# Editing a minibinder against a cyclic nucleotide-binding protein

The surface covered by this binder was a patch of leucines and aromatic rings, spread over helices and strands and bordered by arginines. It belonged to a cyclic nucleotide-binding domain-containing protein from an Acidobacteriota bacterium.

Target: MDVNHRSRRKLKFKKGEVLIEQGKQLDLVYILASGKVNVTASGRFLAQVGPGQVCGEMAFLESGLASATATAEENVEAYALQWKQLIDLVELFPHLASRFYRSVAINLSRRLREQIARKQSGA

The binder had 64 residues and three helices.

Starting design: MSEEEREAEEIIEELIEFIAKNEGGTEQASTAYKIAMFLALEYGNEELKERAEDAYDDYEERAQ

Predicted complex (target, then binder):
Amino acid sequence: MDVNHRSRRKLKFKKGEVLIEQGKQLDLVYILASGKVNVTASGRFLAQVGPGQVCGEMAFLESGLASATATAEENVEAYALQWKQLIDLVELFPHLASRFYRSVAINLSRRLREQIARKQSGA
Amino acid sequence: MSEEEREAEEIIEELIEFIAKNEGGTEQASTAYKIAMFLALEYGNEELKERAEDAYDDYEERAQ
Repeated sequence: MDVNHRSRRKLKFKKGEVLIEQGKQLDLVYILASGKVNVTASGRFLAQVGPGQVCGEMAFLESGLASATATAEENVEAYALQWKQLIDLVELFPHLASRFYRSVAINLSRRLREQIARKQSGA
Repeated sequence: MSEEEREAEEIIEELIEFIAKNEGGTEQASTAYKIAMFLALEYGNEELKERAEDAYDDYEERAQ
């Protein structure tokens, strides 16, 4: 399917298409350019991510299987970065590594705060 | 402009220069472009977004 063609500058996903499937080996990080993606684990909503945010970063950081499913909520455009290509570039630009990992950490912190807020406001 | 945004803009400009001078392979230029787009999108900086797009388009034309 063309939406998964890794040589394109942007990949496109239609509403309902899965970017990342929980439990699968993942070698990509997705950077969202437009649209929104829902992140769920075992049927439980965890977060919604949008432009300027990433998904797939936890599998990258922990070198493991995808811990959650990422599904397009609407039409989504995203860049796919292979972990190898990312690592190779950050080794050339050490100051870039700190900035990239800081942005990932902010994304994760935002997700944690959203989870805490949902529990505190419970149904 | 925040200090974090200014730092991001400096890095985006370095990546744009890397793309313009790239002597490596297409993968390095493509990766630099995608990271520049990530940072530009994080702060909603349309000017730097367009400059990164232009730099990569120029690179692709040269790399033919």

All structures and binding effects here were predicted, not measured, and may be mistaken. Each candidate was made from the best design so far, the incumbent, and compared with it.

## Y to L at position 33, F to Y at position 38

On binder helix 2, Y33 lay against target R9 and Y79, hydrogen bonding to the latter, while F38 nestled among target I31, V54, F100 and S103. Computed binding went down, with no reliable pose. Losing a ring or burying a hydroxyl among greasy residues could each have been costly.

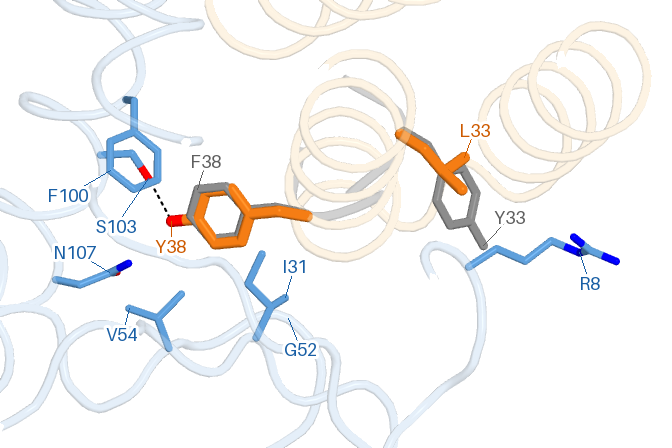
F to Y at position 38 and Y to L at position 33 near target I31, V54 and F100, with old side chains gray, new ones orange and target residues blue. In every panel, a dashed line is a polar contact in that particular model; some don't hold up in repeat predictions, and the text doesn't count them.

## A to F at position 8, L to Q at position 15

In binder helix 1, A8 grazed target R99 and L15 rested on target L96. Computed binding went down sharply, leaving the binder's placement uncertain. Polar glutamine may have spoiled the leucine pairing, or phenylalanine may have lacked room.

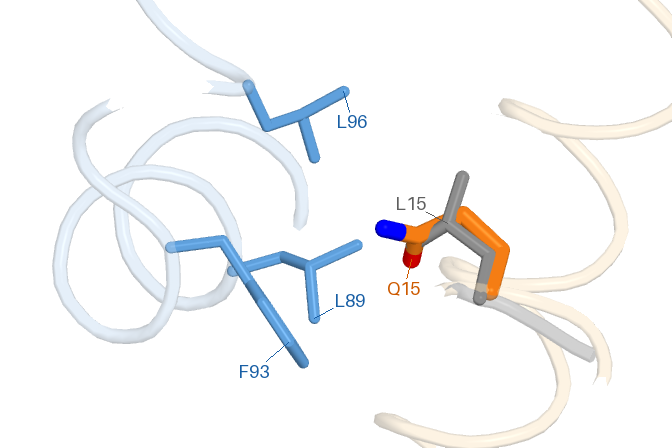
L to Q at position 15, overlaid on the earlier pose, near target L89, F93 and L96.

## T to L at position 31, K to L at position 34, L to M at position 41

Along helix 2, T31 touched target L81, Q85 and L89, and binder L41 met target A33. Binder K34 lay across target Y79 and L81 and hydrogen bonded to the A80 backbone. Computed binding went far down, and no dependable pose emerged. Leucine's side chain cannot make that bond, one possible cause among the three edits.

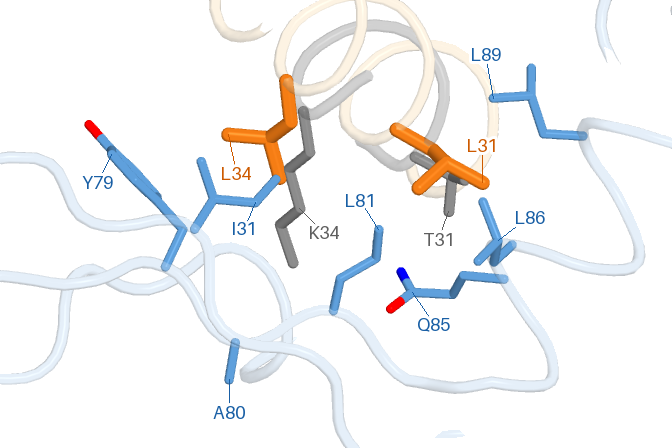
K to L at position 34 and T to L at position 31, near target A80, L81 and L89.

## M to R at position 37

Binder M37, on helix 2, leaned on target Y79. This edit alone sent computed binding steeply down. The new contacts were uncertain, but a charged group probably suited the spot less than methionine's flexible, nonpolar chain.

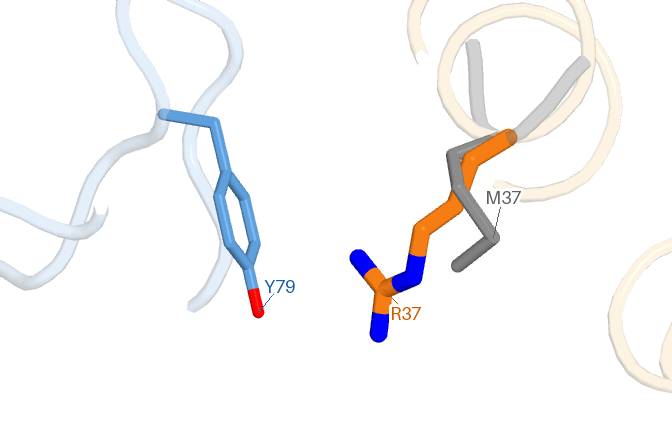
M to R at position 37, beside target Y79.

## E to D at position 14, L to H at position 41

Binder E14, on helix 1, touched and hydrogen bonded to target H95, while binder L41 covered target A33. Computed binding went down heavily, without a trustworthy pose. Aspartate may have been too short, or histidine too polar for its alanine neighbor.

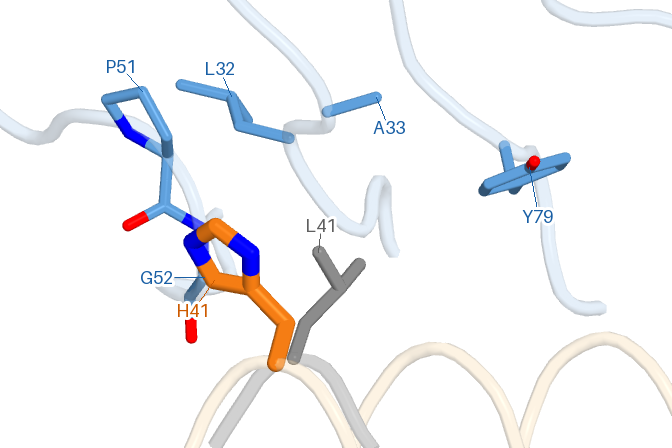
L to H at position 41, near target A33 and P51.

## E to K at position 4, E to F at position 14, D to R at position 57

Binder E4 brushed target R99 and R102, binder E14 bonded to target H95, and D57 on helix 3 formed a salt bridge with target R9. For this candidate, computed binding went down. Its pose was unresolved, though positive charges near target arginines plausibly caused repulsion.

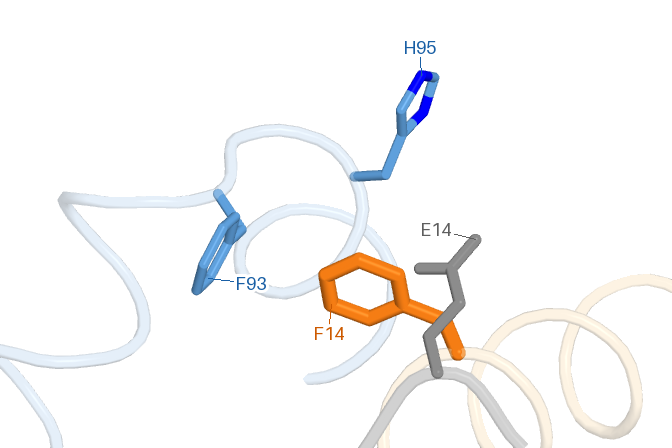
E to F at position 14, near target F93 and H95.

## K to M at position 34, L to Q at position 41

Binder K34 held the target's A80 backbone, and binder L41 contacted target A33. Computed binding went down, and the candidate could not be placed reliably. Removing a hydrogen bond donor and making a greasy contact polar were both plausible costs.

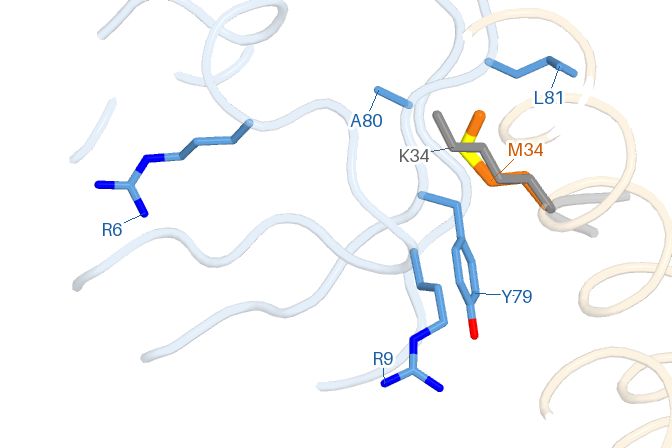
K to M at position 34, near target Y79, A80 and L81.

## E to D at position 4, Y to F at position 33

Early in helix 1, E4 only skimmed target R99 and R102, while binder Y33 touched target R9 and bonded to Y79. Computed binding went up, making this candidate the incumbent. D4 formed a salt bridge with target R102, F33 kept both packing partners without the hydrogen bond, and binder E14 gained contact with target F93. The shorter acid may have positioned its charge better, and the hydroxyl appeared dispensable.

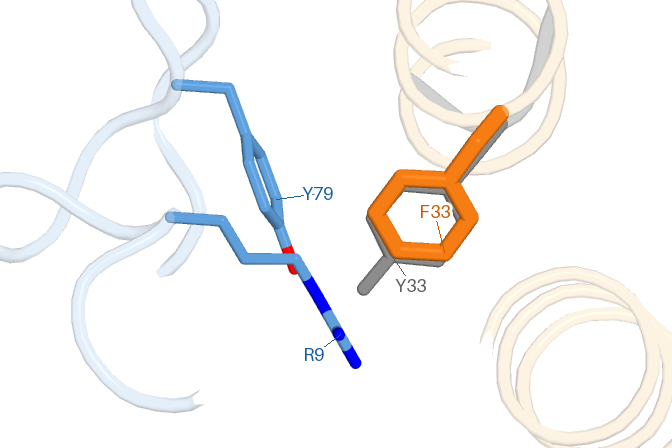
Y to F at position 33, beside target R9 and Y79.

## A to V at position 32, K to Q at position 34, E to L at position 61

Binder A32 scarcely reached target L89, binder K34 engaged target Y79 and A80, and E61 on helix 3 had no lasting partner. Computed binding went down markedly, with no convincing pose. Branched valine may have crowded the interface, or glutamine may have replaced lysine poorly.

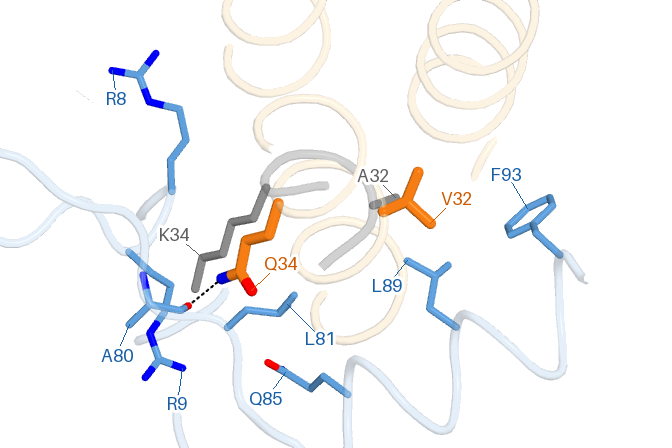
K to Q at position 34 and A to V at position 32, near target A80 and L89.

## M to L at position 37, D to Y at position 57

Binder M37 sat against target Y79, and binder D57 paired with target R9. Together the edits brought computed binding down. L37 still touched Y79, and binder K34 gained a hydrogen bond to the target's S7 backbone, but Y57 found no stable partner. The lost salt bridge was a likely contributor.

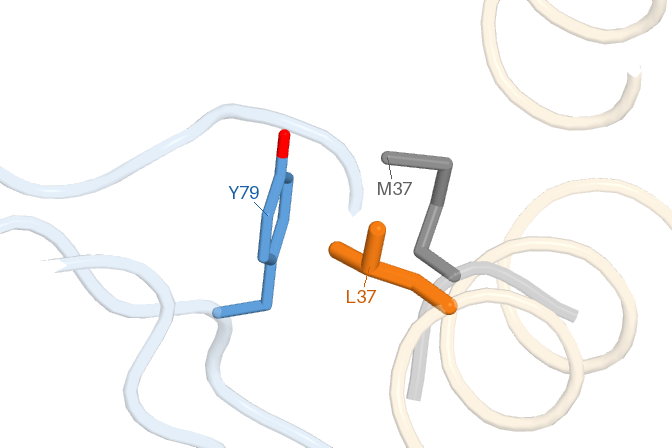
M to L at position 37, beside target Y79.

## Q to I at position 64

The binder's terminal Q64 lightly touched target R6. Computed binding held about steady, and the incumbent stayed. I64 made no persistent contact, and binder E14 lost its packing against target F93. The tail probably contributed little.

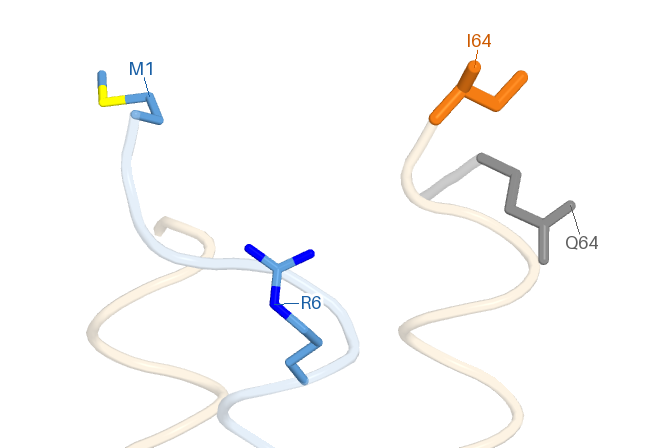
Q to I at position 64, with target M1 and R6.

## E to Y at position 14

In the incumbent, E14 lay against target F93. Computed binding went a long way down. No credible pose showed why, but the setbacks that included aspartate and phenylalanine here suggested that both glutamate's reach and its charge mattered.

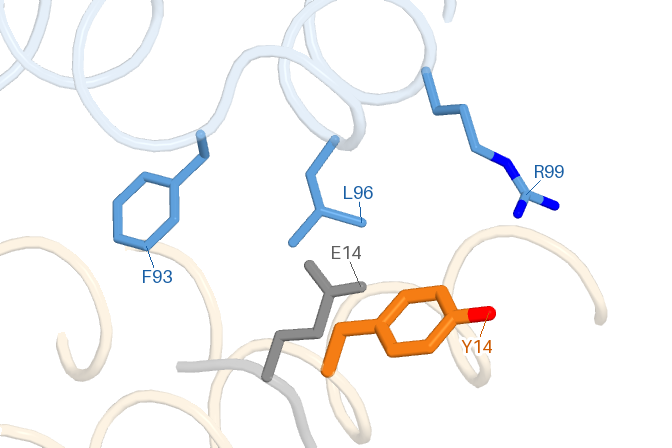
E to Y at position 14, near target F93, L96 and R99.

## K to R at position 34

Binder K34 touched target Y79 and bonded to the A80 backbone. With arginine, computed binding went down. R34 kept both interactions, so the contacts did not explain the result.

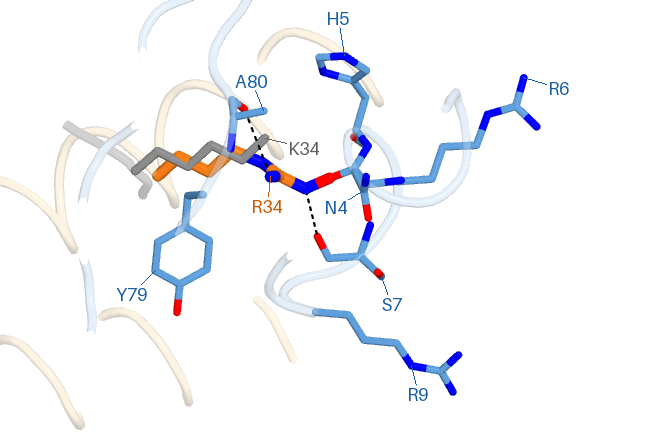
K to R at position 34, near target Y79 and A80.

## Q to N at position 28

Near the start of helix 2, Q28 grazed target L89 and L92. Computed binding went up, and the edit was carried forward. N28 settled against L89, although binder F18 lost contact with target L92. The shorter amide perhaps fitted this edge more neatly.

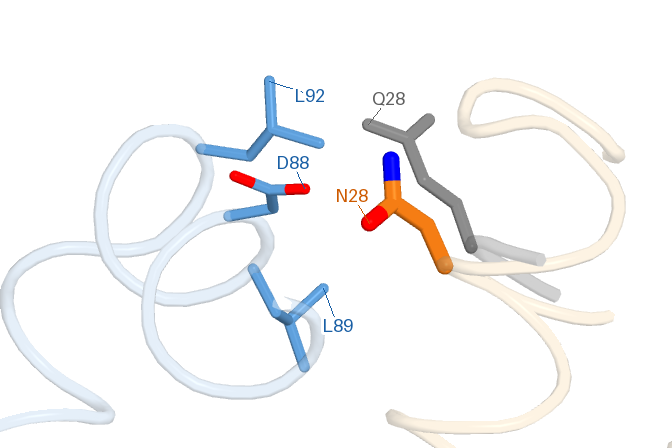
Q to N at position 28, near target D88, L89 and L92.

## E to S at position 27, S to E at position 30, Y to F at position 56

On helix 2, E27 hydrogen bonded to target Q85 and S30 had no regular partner. On helix 3, Y56 lay against target R9. Computed binding went up, giving a new incumbent. S27 and F56 preserved those contacts, and E30 remained unpaired. Target R6 gained packing from binder E53 and salt bridges with binder D54 and D57. Better charge pairing may have helped, though no single edit could be credited.

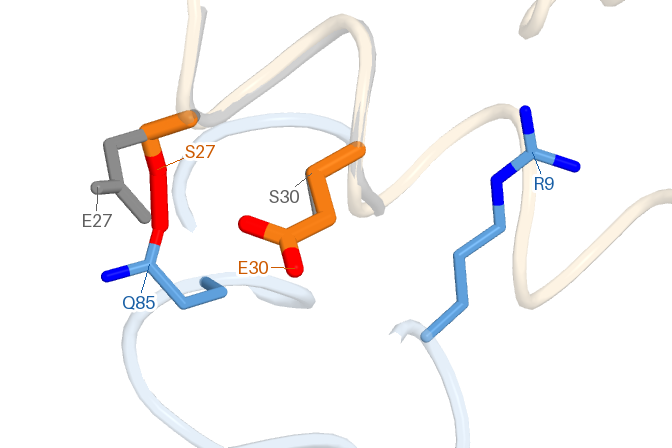
E to S at position 27 and S to E at position 30, with target R9 and Q85.

## G to P at position 25, L to F at position 39

Binder G25 sat in a loop without steady target contact, while L39 on helix 2 touched target R99. The pair took computed binding up, and both were kept. F39 reached target L96 and F100 as well as R99. Binder D4, K34 and I35 gained contacts with target R99, L81 and L86 respectively, while binder N28 left target L89. The ring probably filled more of the hydrophobic patch, and proline, still without a partner, may have stiffened the loop.

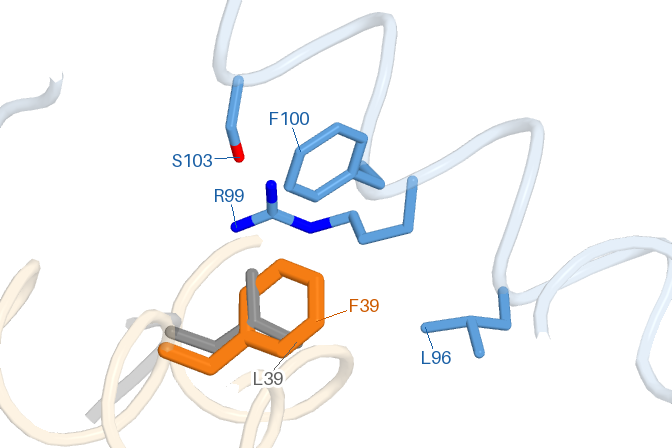
L to F at position 39, near target L96, R99 and F100.

## F to W at position 56

Binder F56 rested against target R9. Computed binding went down sharply. W56 still touched R9, but salt bridges from binder E50 to target R6 and from binder E53 to target R9 vanished, as did the backbone hydrogen bond between binder D4 and target R99. The larger ring may have shifted the binder.

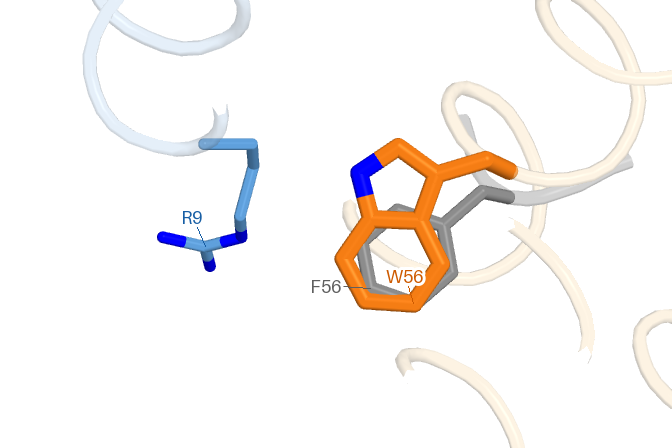
F to W at position 56, beside target R9.

## The resulting design and the target's preferences

The best design was the candidate that added P25 and F39 to the inherited D4, S27, N28, E30, F33 and F56. Its computed binding was far above the start's, and its interface was confidently predicted.

Final design: MSEDEREAEEIIEELIEFIAKNEGPTSNAETAFKIAMFFALEYGNEELKERAEDAFDDYEERAQ

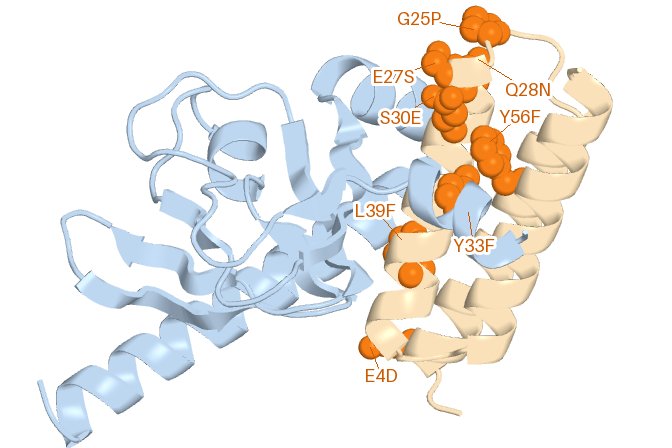
The final complex, with the target pale blue, the binder pale orange and side chains that differ from the start as orange spheres.

The predictions favored a hydrophobic center, with binder L15, F18, I35, F38 and F39 covering the surface around target L89, L96 and F100. Beside the target's strands, they favored an aromatic ring at binder position 33, lysine at 34, methionine at 37 and, less certainly, leucine at 41.

Around the rim, they favored a short amide at binder position 28 and acids elsewhere: binder D4, E14 and E42 facing target R102, H95 and R99 respectively, and binder E50, E53, D54, D57 and E60 facing target R6 and R9, with a single ring at 56.

Single edits argued against tyrosine at 14, arginine at 34 or 37, and tryptophan at 56. Combined edits suggested, more tentatively, avoiding polar groups at 15, 38 and 41 and positive charges opposite the target's arginines.